Side-chain chemistry of a minibinder against a bacterial thioredoxin-like protein

How can a small helical protein cover a surface where nonpolar side chains lie among charges and exposed backbone? Burying the nonpolar groups is generally favourable, but a polar group that loses its water needs a new partner. That is the problem posed by this site, formed from helices and loops of a bacterial thioredoxin-like fold domain-containing protein.

Target sequence: MKRTVEIFTAGCPFCEPVVELVQTVACNSCEVSTHNLADAVAGSEALRKAREYGVQALPAVAVNGVLLACCQSEGITRETLKQAGIGQAA

The binder has 69 residues and meets the target with its first and second helices.

Starting binder sequence: SAEDLATVLMLAESRRMVREKIAKFKRELAAAGGGGDDLKFLIRAHERFLRTVEEELPRNVRIYRAHSQ

This is the structural model for those sequences.
């Protein structure tokens, strides 16, 4: 079973290390996608998902459509991503 | 140190870019004639992010100065 990991970013340099960290921690069972909300338009898929998942702060990470609580703050770290299962094989 | 300086520069650039994006979203919201929930959402999310960057930037400048001594 594949794990869908979606990253929502503000499209700026501060978000890039978070994207790289998620990609580095992600395993072969993970599909990682990045949604740049800075370039989002009304009605876009990225914006629809961000609103549906309840994104309130950027950057944010969702796993299988469920937003990680730890990762809506600046507490996105290797440890918090691993605790959410991103670095673990299924 | 060079790592501390890189962090400061990254925060400063992020602040600039996010400020520009918020201003763009606000102009689009003002031009929209109704609705605008998507734009309001984008503004809120980016403004919260901007507050974080604006808090982190001076903290990291102080760290850079302390480590450059």
């Amino acid at each position: 079973m594949k794990r869908t990991v979606e990253i929502f970013t503000a499209g700026c340099p501060f978000c890039e290390p978070v994207v790289e960290l998620v990609q580095t921690v992600a395993c072969n069972s993970c599909e990682v996608s990045t949604h740049n909300l800075a370039d989002a338009v009304a009605g876009s898929e990225a914006l629809r998902k961000a609103r549906e998942y309840g994104v309130q702060a950027l950057p944010a990470v969702a796993v299988n459509g469920v937003l990680l609580a730890c990762c809506q703050s600046e507490g996105i770290t290797r440890e918090t991503l691993k605790q959410a299962g991103i670095g673990q094989a299924a | 140190s060079a790592e501390d300086l890189a962090t400061v520069l990254m925060l400063a650039e992020s602040r600039r870019m996010v400020r520009e994006k918020i201003a763009k979203f606000k102009r689009e919201l003002a031009a929209a004639g109704g609705g605008g929930d998507d734009l309001k959402f984008l503004i809120r999310a980016h403004e919260r992010f901007l507050r974080t960057v604006e808090e982190e930037l001076p903290r990291n400048v102080r760290i850079y100065r302390a480590h450059s001594q």

Every structure here, and every gain, loss or lack of change in binding, is computed rather than measured. Each variant is made from, and compared with, the best design so far, called the parent. Mutations are always in the binder.

1. H46, on the binder's second helix, rests against target L37. Is the H46L variant predicted to hold onto the target as well as the starting design? Yes, about as well. Leucine touches target A10 instead, while the contacts of binder D38 with target A42 and binder L42 with target L47 disappear. The more hydrophobic side chain seems to rearrange the packing without a net benefit, and the starting design remains the parent.

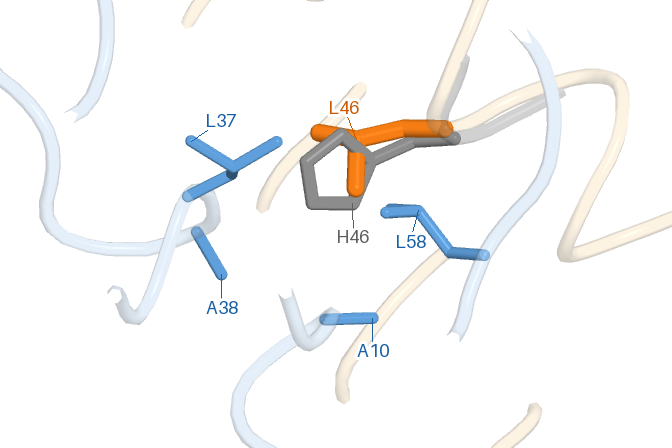
H46L is shown with target A10, L37, A38 and L58, with the old side chain gray, the new one orange and target residues blue. Each close-up shows one of several predicted models, with close polar atoms joined by dashes; the text goes by what most predictions agree on, which may be fewer bonds.

2. Binder F41, also on the second helix, lies against target L47, A50, R51 and V55. What effect does F41G have on binding? A very unfavourable one: predicted binding suffers greatly, and the binder cannot be placed reliably. Glycine has no side chain to cover this largely nonpolar patch and also tends to destabilise helices, so both effects may contribute.

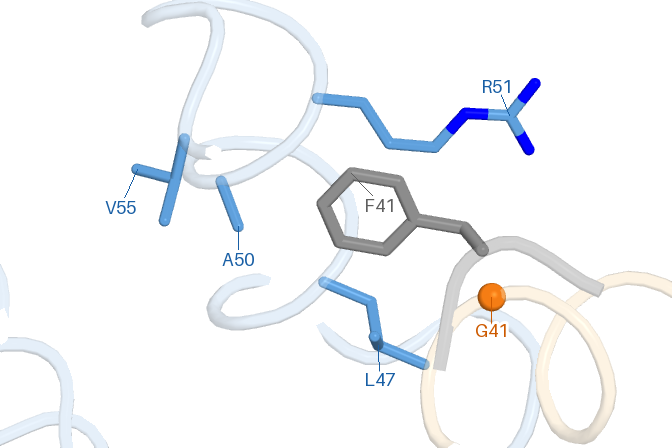
F41G is shown with target L47, A50, R51 and V55.

3. E56, farther along the binder's second helix, has no lasting contact with the target. Does E56K leave binding intact? Yes, and it is predicted to improve it. The lysine reaches target F14 and E74, forming a salt bridge with the latter. Reversing the charge probably replaces repulsion with attraction, while lysine's hydrocarbon stem suits the aromatic ring. This variant becomes the parent.

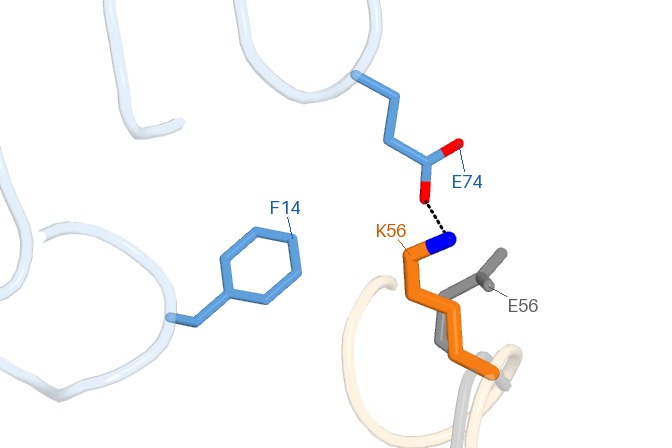
E56K appears beside target F14 and E74.

4. Binder F25, on the first helix, touches target A38, while binder F41 covers the patch around target L47 and V55. Does the variant with F25P and F41N still hold on as well as the parent? No, it is predicted to hold on far less well, and its position is uncertain. Proline may disrupt the helix, and asparagine is small and polar for that patch, but their effects cannot be separated here.

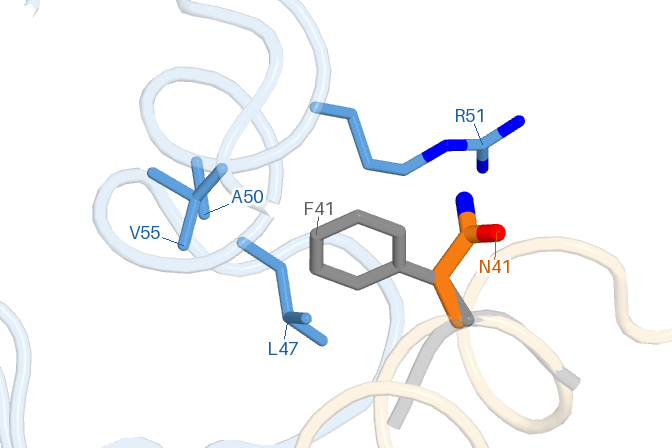
F41N, overlaid on the parent's pose, is shown with target L47, A50, R51 and V55.

5. In the current parent, H46 touches target A10 and L37, and K56 meets target F14 and pairs with E74. How do H46W and K56F together affect binding? Unfavourably: modelled binding weakens. Tryptophan adds target A38 and L58 to its neighbours, and phenylalanine still touches F14 and E74 but cannot form the salt bridge. Binder K21 also loses its salt bridge to target D39, and binder D38 loses its hold on target A42 and G43. The added bulk apparently fails to repay the lost polar interactions.

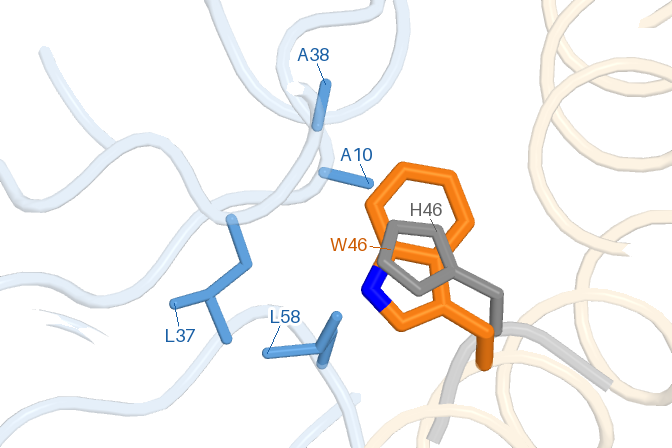
H46W is drawn among target A10, L37, A38 and L58.

6. M10, on the binder's first helix, leans on target P13 and F14, and binder F41 sits against target L47, A50, R51 and V55. Do M10L and F41Q leave binding intact? No, they are predicted to impair it severely, leaving no dependable bound structure. A polar amide in place of the ring is a plausible cause, given the F41G result, although M10L may contribute too.

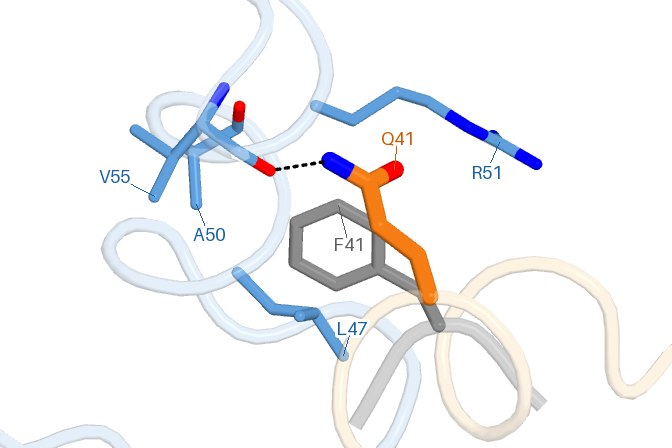
F41Q appears with target L47, A50, R51 and V55.

7. Binder T52, on the second helix, touches target E74. Does the T52I variant still hold onto the target as well as before? Yes, about as well, by prediction. Isoleucine keeps the contact with E74, which suggests that threonine's hydroxyl adds little in this parent. The mutation is not carried forward.

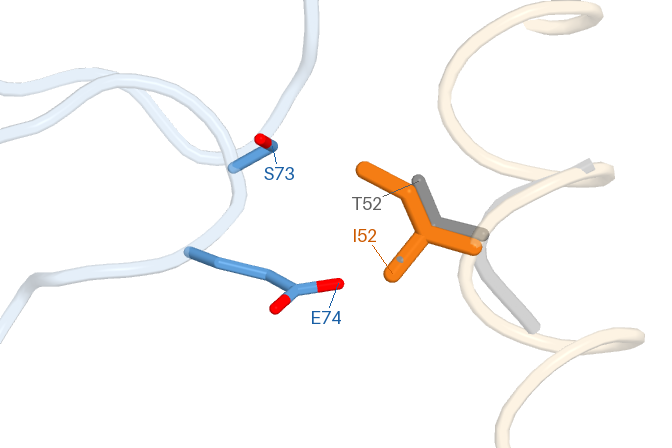
T52I is shown beside target S73 and E74.

8. Next to F41 and the patch it covers, binder L42 nestles against target L37 and L47. What do F41R and L42I do to binding? Their effect is strongly unfavourable: computed binding falls sharply, and no trustworthy arrangement emerges. Arginine would bring a positive charge near target R51, and isoleucine branches closer to the backbone than leucine does. Either could spoil the fit.

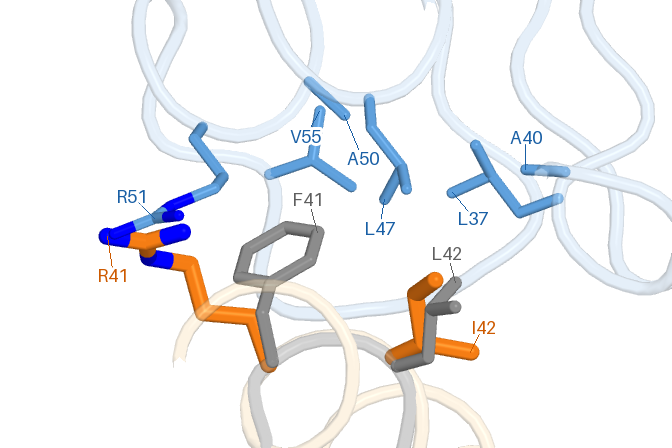
F41R and L42I, overlaid on the parent's pose, are shown with target L37, A40, L47, A50, R51 and V55.

9. Binder F41 meets target L47, A50, R51 and V55, and binder H46 meets target A10 and L37. Do F41W and H46T leave binding intact? No, the pair impairs predicted binding. Tryptophan keeps the same partners as phenylalanine, but threonine makes no consistent contact, and binder D38 loses both its contact with target A42 and its hydrogen bond to G43. The larger ring may shift the helix, or the shorter residue at 46 may leave a gap.

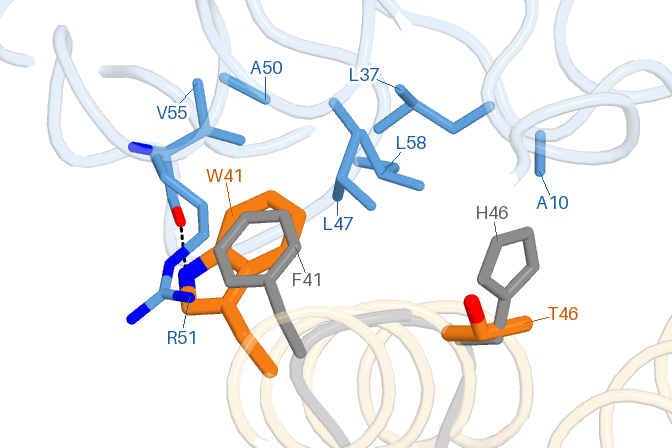
F41W and H46T are drawn with target residues including A10, L37, L47 and V55.

10. S14, on the binder's first helix, touches target C12 and hydrogen-bonds to the backbone of target F14, while binder T52 lies against target E74. What is the effect of S14W with T52Q? It is very unfavourable: expected binding drops steeply, and the binder's placement is unresolved. Tryptophan probably cannot fit where serine approaches the backbone so closely, though this pair does not isolate it.

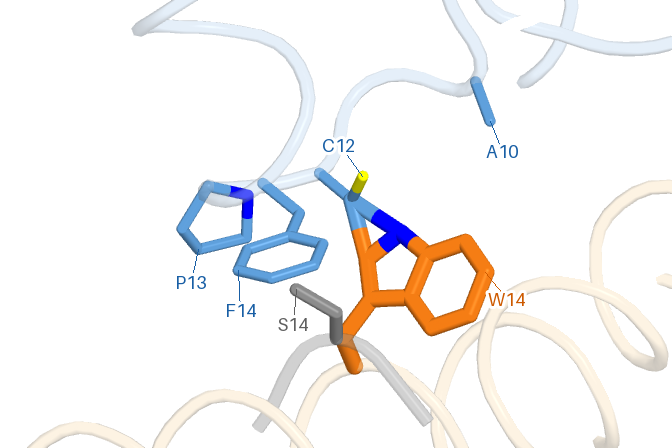
S14W appears with target A10, C12, P13 and F14.

11. Binder L42 contacts the target leucines L37 and L47. Does the L42E variant hold on as well as the parent? No, its predicted hold is far weaker, with no reliable geometry to inspect. A carboxylate pressed against leucines would give up water without gaining a polar partner, which is the likely penalty.

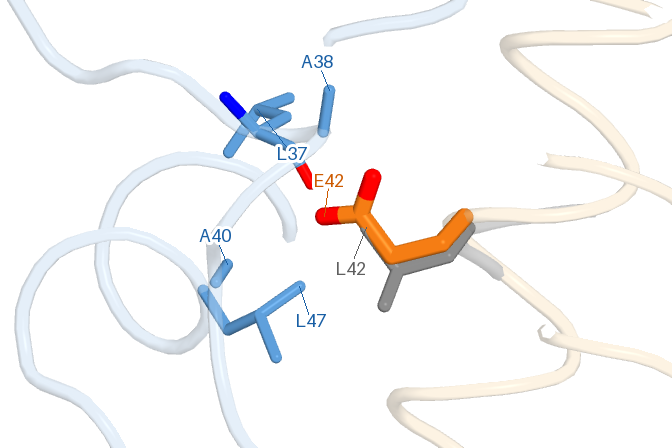
L42E, overlaid on the parent's pose, is shown with target L37, A38, A40 and L47.

12. Binder S14 sits by target C12 and bonds to the backbone of target F14. Does S14L alone leave binding intact? No, it greatly impairs modelled binding, and the complex is poorly defined. Leucine suits a helix, but it is larger than serine and has no hydroxyl. Crowding, loss of the hydrogen bond or both could explain this result and that of the variant containing S14W.

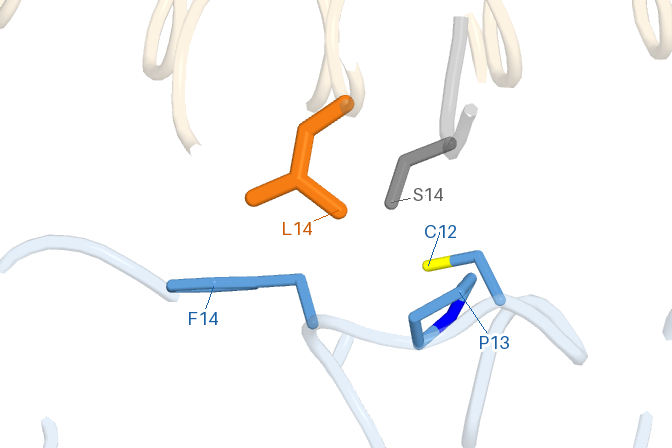
S14L is drawn beside target C12, P13 and F14.

13. Aspartate resembles leucine in outline, and binder L42 lies against target L37 and L47. How does L42D affect binding? Very unfavourably: predicted binding suffers heavily, and no bound position can be assigned with confidence. As with glutamate, the likely problem is a charge among hydrocarbon side chains, perhaps compounded by aspartate's low preference for helices.

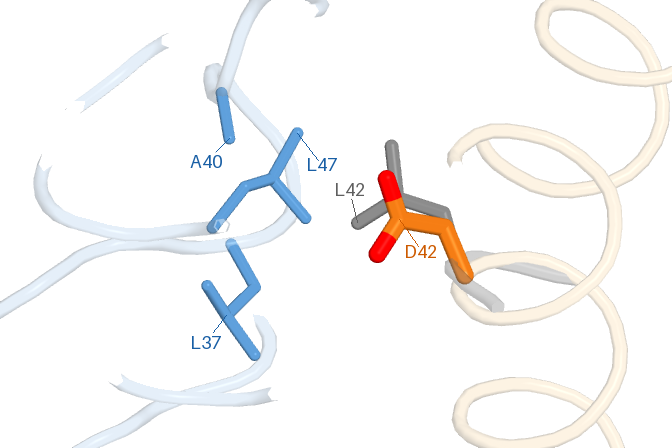
L42D, overlaid on the parent's pose, appears with target L37, A40 and L47.

14. The binder's F25 ring touches target A38, and its F41 ring spans target L47, A50, R51 and V55. Does the variant with F25L and F41M still hold on as well as before? No, it is predicted to hold on less well. Its placement is too uncertain for contacts to explain why. Both replacements are nonpolar, so ring shape or size may matter at one or both positions.

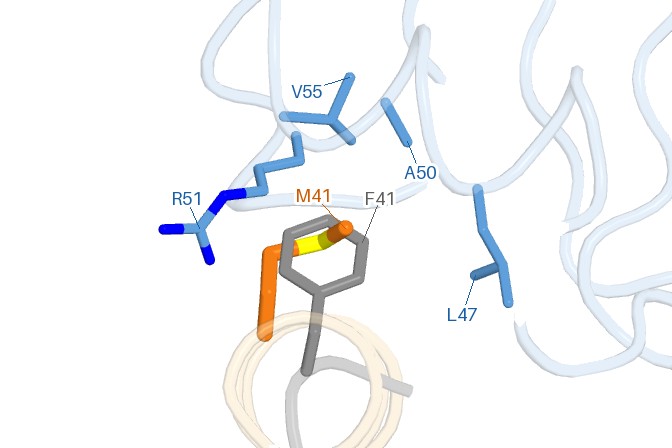
F41M is shown with target L47, A50, R51 and V55.

15. Binder T52 rests against target E74. Does T52N leave binding intact? Yes, predicted binding is essentially untouched. Asparagine only grazes target S73 and no longer meets E74. Together with T52I, this suggests a tolerant position whose contact with E74 counts for little. The parent keeps threonine.

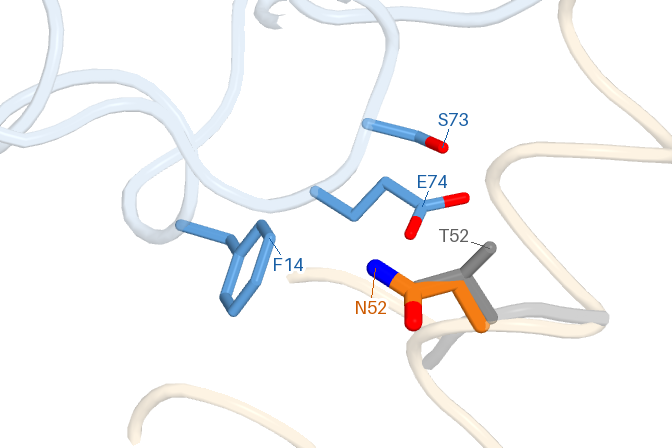
T52N appears with target F14, S73 and E74.

16. Binder H46 lies against target A10 and L37. Does the H46R variant hold onto the target as well as the parent? No, its computed hold is much poorer, and its bound structure is in doubt. Since leucine is tolerated here in the starting design, histidine itself seems dispensable. Arginine's length and charge more likely conflict with these nonpolar neighbours.

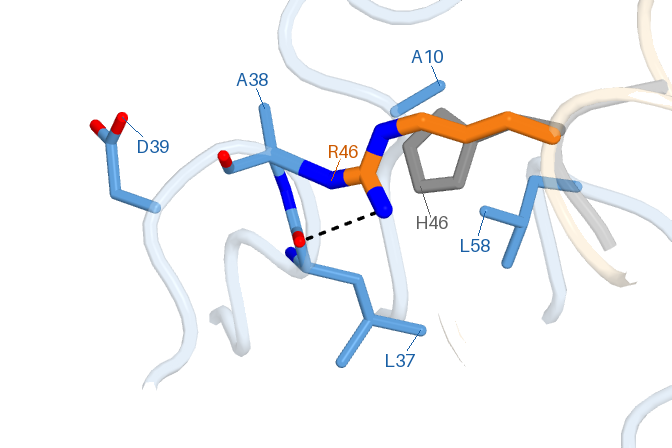
H46R is drawn among target A10, L37, A38, D39 and L58.

17. On the binder's second helix, R48 touches target A57, while E55 has no regular partner on the target. What effect do R48Y and E55R have together? A favourable one: predicted binding improves. Tyrosine keeps the contact with A57, and the new arginine forms a salt bridge with target E74. The charge reversal echoes E56K, but the ring may also suit alanine better, so neither mutation can take sole credit. Both join E56K in the parent.

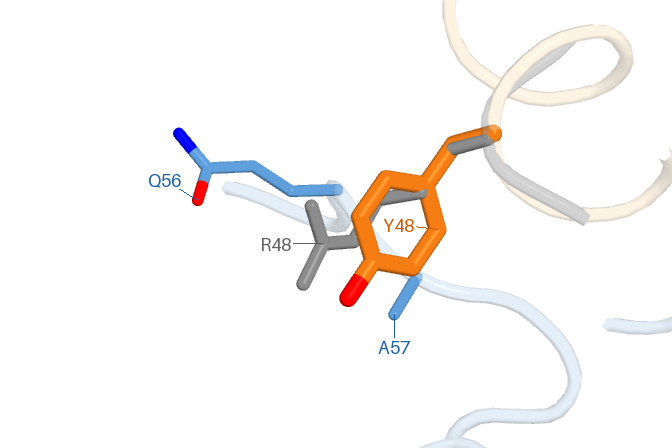
R48Y is shown beside target Q56 and A57.

18. F49, on the binder's second helix, contacts target A10, C12, F14, C15 and L58. Does F49L leave binding intact? Yes, and it is predicted to improve it greatly. Leucine retains only F14 and L58 as partners, but contacts appear nearby: binder H46 with target L58, binder Y48 with target S73, and binder T52 with target F14. The smaller side chain probably lets the helix settle closer. The mutation is kept.

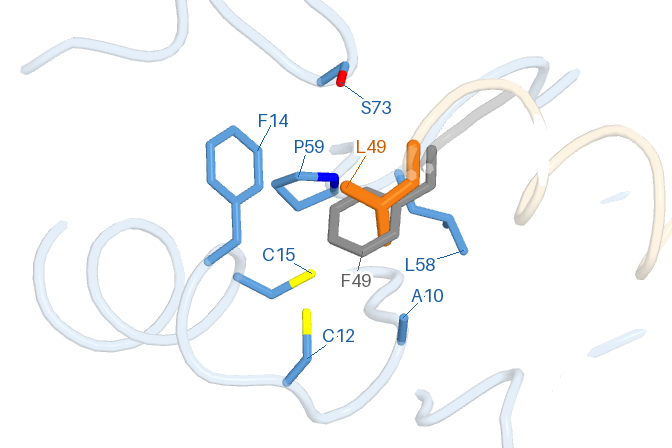
F49L appears with target residues including A10, C12, F14, C15 and L58.

The best design overall carries R48Y, F49L, E55R and E56K. It is predicted to bind far better than the starting design, and its interface is modelled with confidence.

Final binder sequence: SAEDLATVLMLAESRRMVREKIAKFKRELAAAGGGGDDLKFLIRAHEYLLRTVERKLPRNVRIYRAHSQ

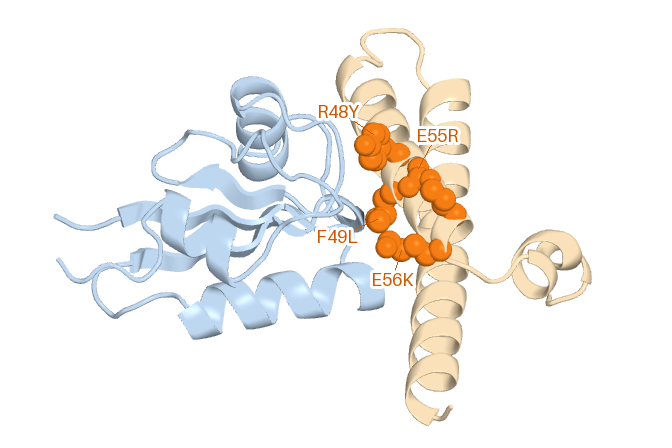
The whole final complex is shown with the target pale blue, the binder pale orange and the side chains that differ from the start as orange spheres.

For this target, the predictions favour a well-fitted nonpolar core on the binder's second helix: phenylalanine at 41 against target L47, A50, R51 and V55, leucine at 42 against target L37 and L47, and leucine in preference to phenylalanine at 49, against target F14 and L58. They also favour positive charge near target E74, supplied by lysine at 56 and by arginine at 55, although the latter is tested only alongside tyrosine at 48. Binder position 46 accepts histidine or leucine, and 52 accepts threonine, isoleucine or asparagine, at least in the parents where these are tried.

On the first helix, the predictions favour a small serine at 14 that can hydrogen-bond to the target backbone. The best design also keeps binder M10, L11 and M17 around target C12, P13 and F14, binder F25 against target A38, and salt bridges from binder K21 to target D39 and from binder D38 to target R51, though no variant isolates their value. The changes to avoid, by these predictions, are bulk at 14, acidic residues at 42, arginine at 46 and loss of the phenylalanine at 41, especially to glycine or, on the evidence of paired mutations, a polar or charged residue.